# Refining a helical minibinder against a SlyX family protein

A tyrosine juts from the middle of a long helical binding site, flanked by leucines. It belongs to the target, a SlyX family protein from a Planctomycetales bacterium, and a 63-residue minibinder lays two helices alongside it. All structures and outcomes here are computed predictions, untested by experiment.

Target sequence: MTLPPNPQDAAVPADAENSTDSQPSMPNGVERMAHLETLYLHLQRDYQALNEVVTEQTAALERLTRRFDLLMNRLDQLESHVDDHRDPVAEKPPHY

Starting binder: SEEEEEILEKIEKLIKFLKKIDKLFEKAKKVIEILEDNPESKKKVKKAGESIEKTREEIKKLA

The predicted pose of the binder on its target:
């Protein structure tokens, strides 16, 4: 095992411009940093997906609420029209 | 040790982000329950929840 820096990497590294020179299966810091960045990207993706659902469903709920309010106003108008003294303006004859 | 401090800071930021996502996940579940007839949104929320739990376990391995 006496081959000094032997070329088993030499061909691959082609020492040339390769960046794999420091095959760092051991430096925990670099691997941990890369792993943390991956986890961050996963959380960003999950956040975006959940936010999309909330935004879409909240908008749908707002549309339902507006329709409900409209229906309640129509019901209130019908009840008030019956209990009210009749709309005096509506008593004008439409025709002549 | 600066390297280790930087890693710990990033882990802490991930944990804070995870707490924010947990709140959003609960809100998403509530909104979907109100509008019951929404199978596609339920699928998206379930998938996100599974992904969040996987990420939580991975963070524990790093911390």
């Amino acid at each position: 095992m006496t081959l000094p820096p032997n070329p088993q990497d030499a061909a691959v590294p082609a020492d040339a411009e390769n960046s794999t020179d420091s095959q760092p299966s051991m430096p925990n810091g670099v691997e941990r940093m890369a792993h943390l960045e991956t986890l961050y990207l996963h959380l960003q993706r999950d956040y975006q997906a959940l936010n999309e659902v909330v935004t879409e469903q909240t908008a749908a709920l707002e549309r339902l609420t507006r329709r409900f309010d409209l229906l309640m106003n129509r019901l209130d108008q019908l009840e008030s029209h019956v209990d009210d003294h009749r709309d005096p303006v509506a008593e004008k004859p439409p025709h002549y | 040790s600066e390297e280790e401090e930087e890693i710990l800071e990033k882990i802490e930021k991930l944990i804070k982000f995870l707490k924010k996502i947990d709140k959003l996940f609960e809100k998403a579940k509530k909104v979907i329950e109100i509008l019951e007839d929404n199978p596609e949104s339920k699928k998206k929320v379930k998938k996100a929840g599974e992904s969040i739990e996987k990420t939580r376990e991975e963070i524990k391995k790093l911390a």

Each design is built on, and compared with, the best one so far, called the template. Changed residues always belong to the binder, and the partners they touch belong to the target.

## Design 1: Glu3Gln + Ile7Thr + Glu58Lys

In the starting binder, Glu3 grazes target Gly29, Ile7 covers Gly29, Arg32 and Met33, and Glu58 hydrogen-bonds to His35.

Upon these changes, the complex is predicted to form far less readily. No reliable pose emerges, so lost nonpolar cover and a reversed charge beside target His35 are only suspects.

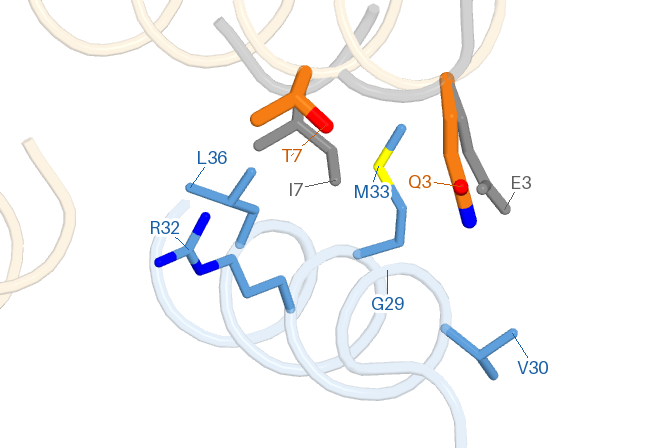
Ile7Thr and Glu3Gln near target Gly29, Arg32 and Met33, with old side chains gray, new ones orange and target residues blue. The close-ups each come from a single predicted structure, whose polar contacts are dashed; the discussion ignores those that don't recur across predictions.

## Design 2: Ile11Asn + Lys20Ser + Val31Ile + Ile52Glu

The original residues rest against target Leu36, Tyr47, Gln57 and Asp46, respectively.

Honestly, this mutant looks like a large step backward in the model, and its placement is uncertain. Plausibly, binder Asn11 is too polar for target Leu36, while Glu52 repels target Asp46.

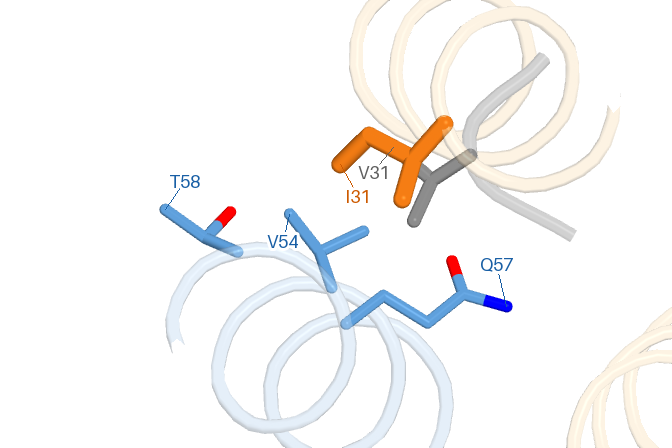
Val31Ile beside target Val54, Gln57 and Thr58.

## Design 3: Glu4Gln + Lys27Trp + Leu62Glu

Glu4 forms a salt bridge with target Arg32, Lys27 touches Val54, and Leu62 nestles against Arg32, His35 and Leu36.

These changes are expected to weaken the complex greatly. Gln4 lets go of target Arg32, Glu62 forms its own bridge to it, and Trp27 stays on Val54. The new bridge may not repay putting a charge against target Leu36.

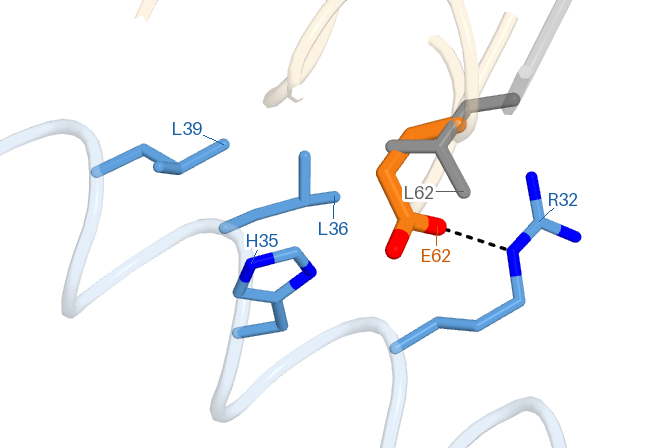
Leu62Glu near target Arg32, His35 and Leu36.

## Design 4: Leu14Ile + Val31Leu + Ser41Asn + Thr55Arg

Leu14 sits among target Leu36, Leu39 and Tyr40. Val31 touches target Gln57, Ser41 hydrogen-bonds to it, and Thr55 meets Leu39 and Leu43.

After these changes, the predicted affinity is higher, and this design becomes the template. Ile14 keeps its partners, Leu31 adds target Val54, and Asn41 shifts to Val53. Arg55 retains both leucines and hydrogen-bonds to target His42. Longer reach may help, though no single change can take the credit.

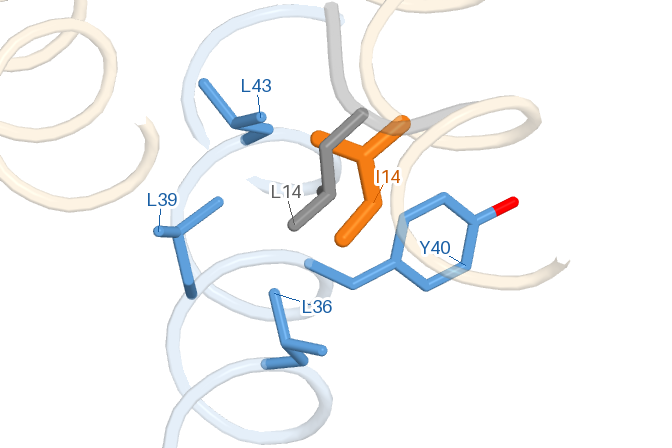
Leu14Ile among target Leu36, Leu39 and Tyr40.

## Design 5: Phe25His + Ile32Asn + Asn41Ile + Arg55Thr

Phe25 leans on target Leu50, Ile32 skims Gln57, Asn41 touches Val53, and Arg55 bonds to His42.

With these substitutions, the modelled complex forms far less readily. His25 still meets target Leu50 and Ile41 moves to Gln57, but Thr55 loses His42, and binder Val45 leaves target Leu50 and Val53. Added polarity at binder positions 25 and 32 may loosen this hydrophobic patch.

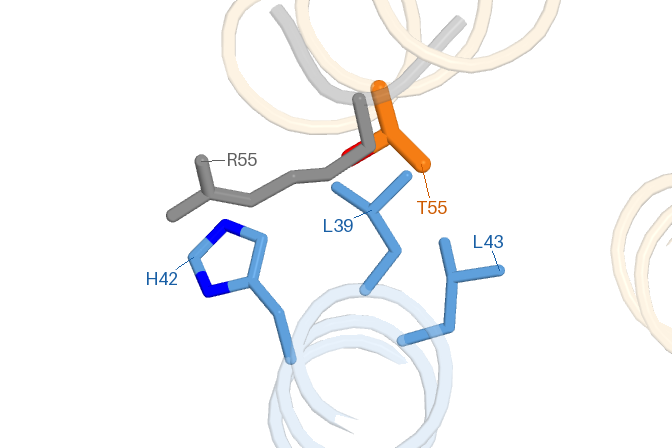
Arg55Thr beside target Leu39, His42 and Leu43.

## Design 6: Glu4Ala + Lys27Arg + Leu31Tyr

Glu4 pairs with target Arg32, Lys27 touches Val54, and Leu31 spans Val54 and Gln57.

The prediction for this mutant looks like a wash, so the template stays. Ala4 loses the salt bridge, Arg27 keeps target Val54, and Tyr31 trades Val54 for Leu61. The bridge seems dispensable, unless gains elsewhere mask its loss.

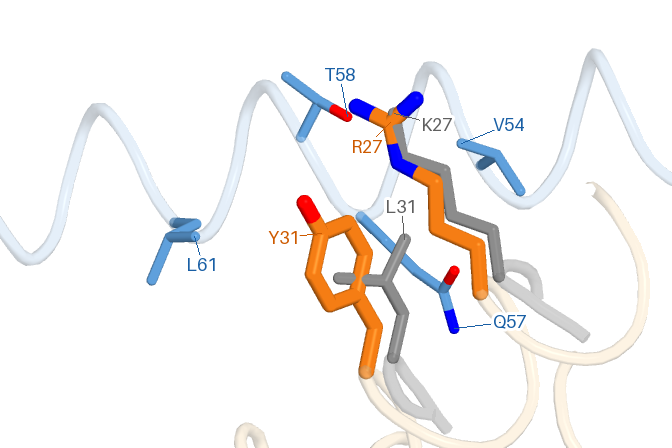
Leu31Tyr and Lys27Arg near target Val54, Gln57 and Leu61.

## Design 7: Lys10Val + Lys27Leu + Ile32Val + Arg55Thr

Lys10 lies across target Met33 and Leu36, Lys27 touches Val54, Ile32 grazes Gln57, and Arg55 bonds to His42.

This set is expected to leave the complex about as stable, and it is not carried forward. Val10 and Leu27 keep the lysines' partners, suggesting that those contacts mainly need carbon. Thr55 gives up target His42, so that loss alone probably does not explain design 5.

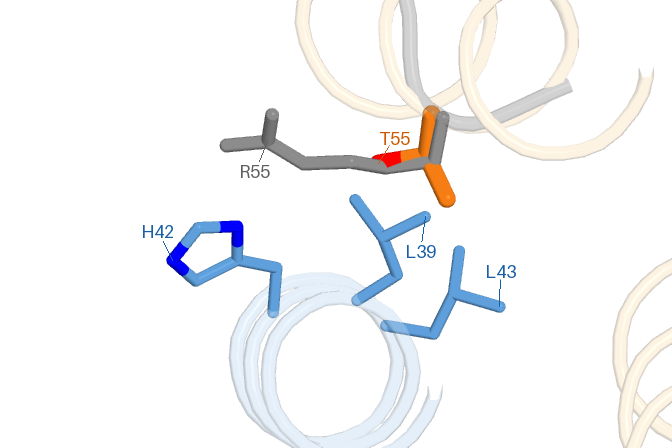
Arg55Thr facing target Leu39, His42 and Leu43.

## Design 8: Glu6Phe + Ile14Leu + Leu24Asn + Lys27Tyr

Glu6 brushes target Met33, Ile14 meets Leu36, Leu39 and Tyr40, and Lys27 touches Val54. Leu24 fits among target Tyr47, Leu50, Asn51 and Val54.

Afterward, the computed affinity is far lower, with no dependable pose. Leucine already served at binder position 14, so polar Asn24 in a largely hydrophobic niche is a likelier cause.

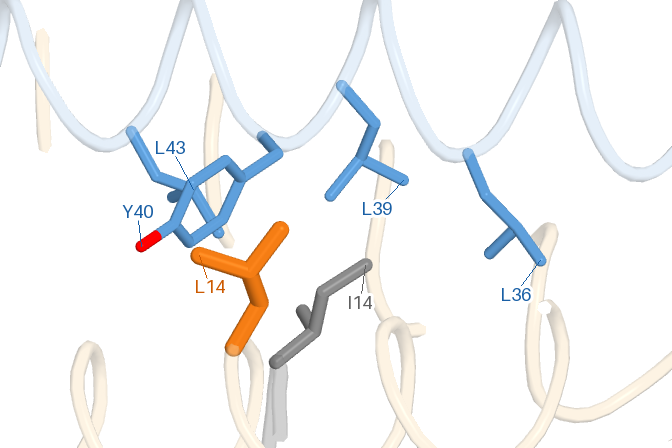
Ile14Leu, overlaid on the template's pose, near target Leu36, Leu39 and Tyr40.

## Design 9: Glu6Trp + Ile21Thr + Lys27Glu + Glu58Arg

Glu6 skims target Met33, Ile21 contacts Leu43 and Tyr47, Lys27 meets Val54, and Glu58 bonds to His35.

Upon these changes, the complex is predicted to form much less readily, and its geometry is unresolved. A hydroxyl beside target Leu43 or a positive charge beside His35 could be responsible.

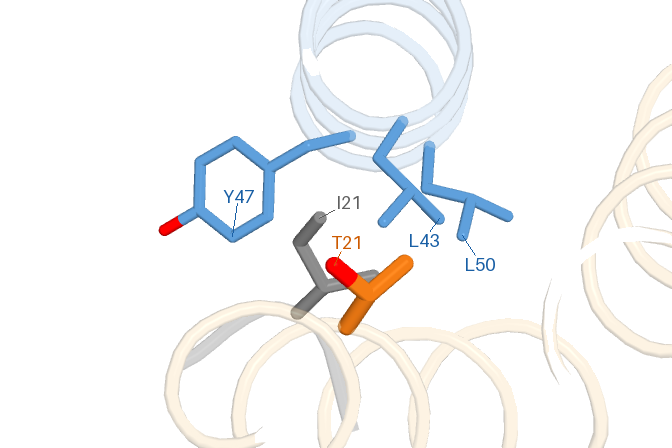
Ile21Thr near target Leu43, Tyr47 and Leu50.

## Design 10: Phe25Trp + Ile34Thr + Glu58Arg

Phe25 rests on target Leu50, Ile34 just reaches Leu61, and Glu58 bonds to His35.

Honestly, the modelled mutant looks like a major setback, leaving no trustworthy contacts to inspect. A positive residue at binder position 58 again accompanies a large loss, although bulky Trp25 may also crowd its neighbors.

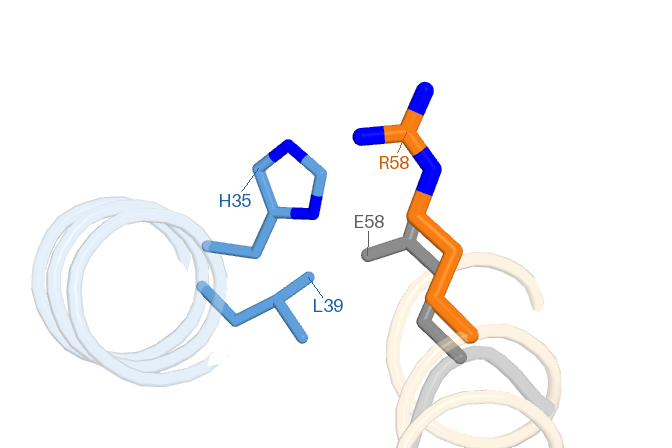
Glu58Arg beside target His35 and Leu39.

## Design 11: Ile7Ser + Lys10Ser + Phe17Lys + Ile32Leu

Ile7 and Lys10 share target Met33, and Ile32 grazes Gln57. Phe17 spreads across target Tyr40, Leu43, Gln44 and Tyr47.

These changes are expected to weaken the complex severely. No clear pose remains, probably because the serines strip away packing surface and a charge replaces the ring between the target's tyrosines.

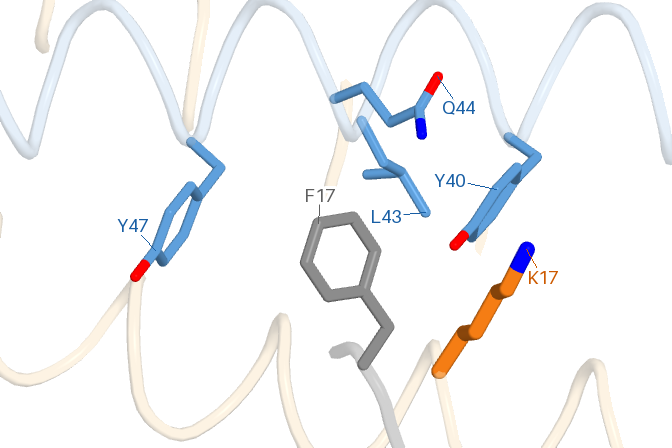
Phe17Lys, overlaid on the template's pose, among target Tyr40, Leu43, Gln44 and Tyr47.

## Design 12: Ile21Val + Phe25Tyr + Ile32Val

Ile21 touches target Leu43 and Tyr47, Phe25 covers Leu50, and Ile32 brushes Gln57.

After these changes, the predicted affinity is higher, making this the new template. Val21 keeps only target Tyr47, Tyr25 stays on Leu50, and Val32 skims Val53 and Gln57. The swaps are conservative, and the contacts do not explain the gain.

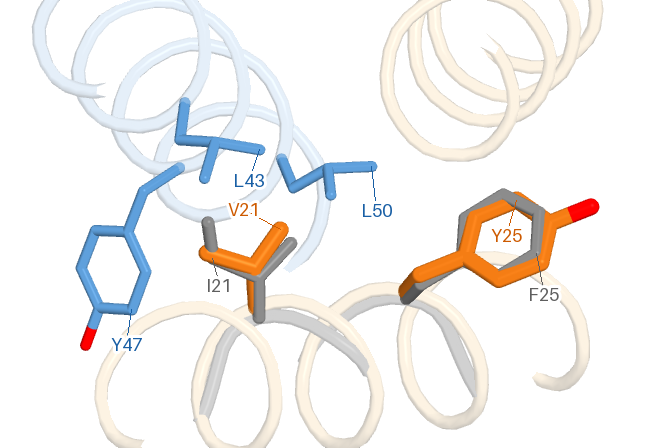
Ile21Val and Phe25Tyr near target Leu43, Tyr47 and Leu50, with the old binder overlaid on the new pose.

## Design 13: Glu6Ala + Leu24Gly + Leu31Ala + Leu62Ile

Glu6 touches target Met33, Leu24 fills the niche beside Tyr47, Leu31 spans Val54 and Gln57, and Leu62 meets His35 and Leu36.

With these changes, the modelled complex forms less readily. Ile62 preserves its contacts, but Ala6 and Gly24 hardly reach the target, and Ala31 loses Val54. Lost packing and glycine's poor helix-forming tendency probably both contribute.

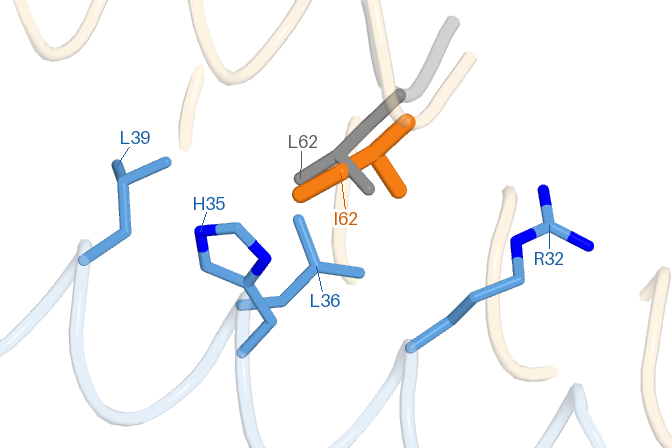
Leu62Ile near target Arg32, His35 and Leu36.

## Design 14: Phe17Asn + Leu31Val + Glu58Asp

Phe17 stretches from target Tyr40 to Tyr47, Leu31 contacts Val54 and Gln57, and Glu58 now only grazes His35 and Leu39.

This mutant looks like a long step backward in the prediction. Val31 meets target Gln57 and Leu61, and Asp58 meets Leu39, but Asn17 retains only Tyr40. A small amide probably cannot replace the ring's broad surface.

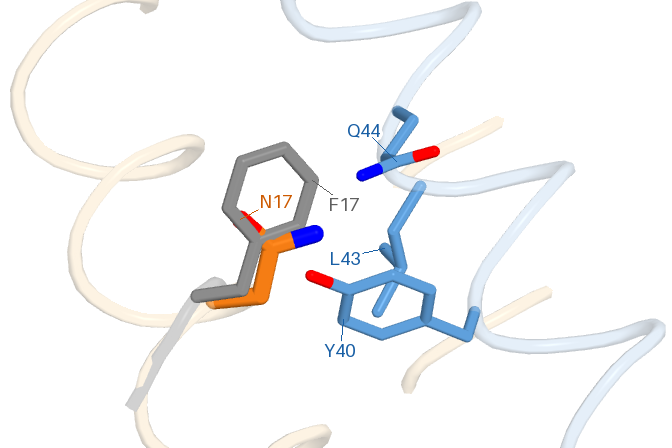
Phe17Asn near target Tyr40, Leu43 and Gln44, with the old binder overlaid on the new pose.

## Design 15: Ile7Met + Val45Trp + Ala48Val + Ser51Tyr

Ile7 touches target Arg32, Val45 and Ala48 sit against Leu50, and Ser51 hydrogen-bonds to Asp46.

This combination is expected to weaken the complex sharply, and it yields no credible pose. The binder's second helix presumably lies too close to the target to accept so much bulk.

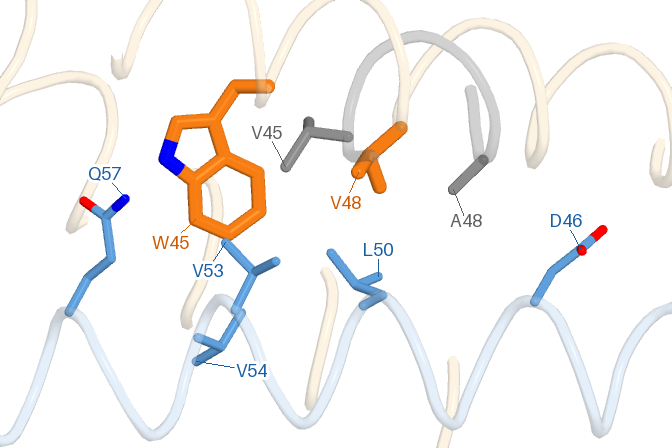
Val45Trp and Ala48Val facing target Asp46, Leu50 and Val53.

## Design 16: Lys10Leu + Leu24Tyr + Leu31Met

Lys10 forms a salt bridge with target Glu37, Leu24 sits between Tyr47 and Val54, and Leu31 touches Val54 and Gln57.

After these changes, the computed affinity is far lower. Yet Tyr24 gains a hydrogen bond to target Asn51, and Met31 adds Thr58. Crowding by the ring, or Leu10's inability to pair with target Glu37, may outweigh the new contacts.

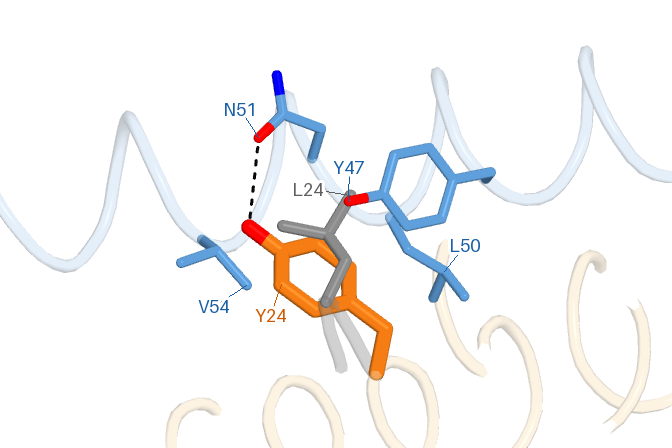
Leu24Tyr among target Tyr47, Leu50, Asn51 and Val54.

## Design 17: Leu31Gln + Asn41Asp + Ser51Ile

Leu31 lies on target Val54 and Gln57, Asn41 meets Val53, and Ser51 bonds to Asp46.

Upon these changes, the complex is predicted to form far less readily. Gln31 hydrogen-bonds to target Gln57 and Thr58, but Asp41 approaches the negative Glu56, and Ile51 cannot bond to Asp46. Both target acids likely end up with less suitable neighbors.

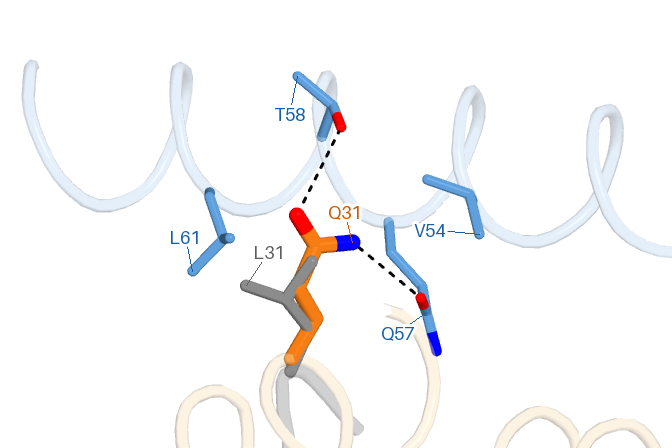
Leu31Gln near target Val54, Gln57 and Thr58, with the old binder overlaid on the new pose.

## Design 18: Phe17Leu + Leu24Phe + Asp37Pro

Phe17 and Leu24 flank target Tyr47, while Asp37, in the binder's loop, hydrogen-bonds to target Gln57.

Frankly, this mutant looks much worse in the model. Phe24 keeps the same partners, but Leu17 falls short of target Tyr47, and Pro37 loses the bond. Hydrophobicity without matching shape may be insufficient, though proline could also distort the loop.

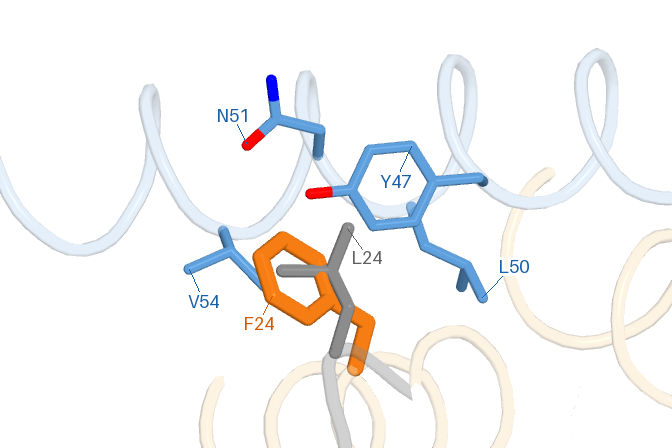
Leu24Phe among target Tyr47, Leu50, Asn51 and Val54.

## Design 19: Ile14Lys + Leu18Met + Arg55Leu + Leu62Arg

Ile14 and Leu62 share target Leu36, Leu18 touches Leu43, and Arg55 bonds to His42.

These changes are expected to weaken the complex greatly, and the binder finds no convincing position. Charges at binder positions 14 and 62, both beside target Leu36, are a plausible cause.

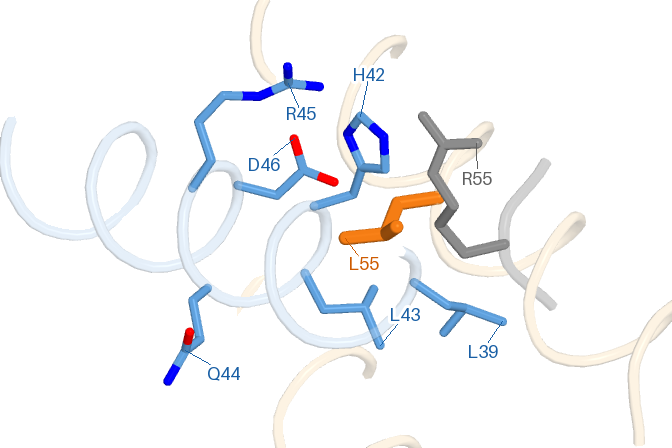
Arg55Leu, overlaid on the template's pose, near target Leu39, His42 and Leu43.

## What this target wants from a binder

The best predicted binder is design 12, which carries Leu14Ile + Val31Leu + Ser41Asn + Thr55Arg from design 4 and adds Ile21Val + Phe25Tyr + Ile32Val.

Final binder: SEEEEEILEKIEKIIKFLKKVDKLYEKAKKLVEILEDNPENKKKVKKAGESIEKRREEIKKLA

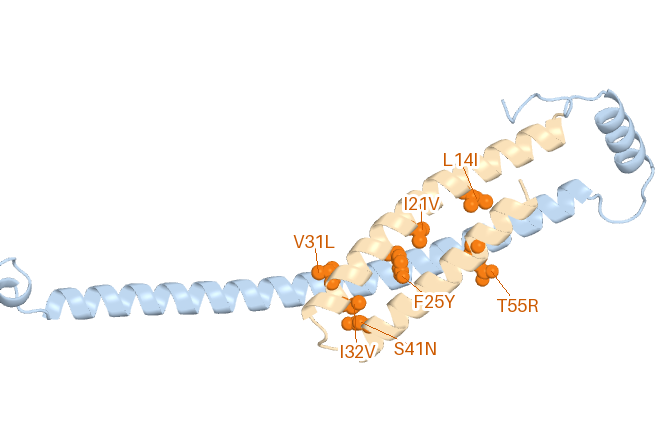
The final complex, with the target pale blue, the binder pale orange and side chains that differ from the start as orange spheres.

The predictions favor a fitted hydrophobic stripe on the binder's first helix: isoleucines at 7 and 11, a branched aliphatic residue at 14, and Phe17, Val21 and Leu24 around target Tyr47. Tyrosine or phenylalanine at 25 covers target Leu50. On the second helix, they favor small residues at 45 and 48, Ser51 for target Asp46, and a nonpolar residue at 62. Arg55 offers a bond to target His42 but appears replaceable.

Because changes came in groups, these preferences are inferences. The predictions argue against polar residues in the stripe, rings or glycine at binder position 24, positive charge at 58, and an acid facing target Glu56.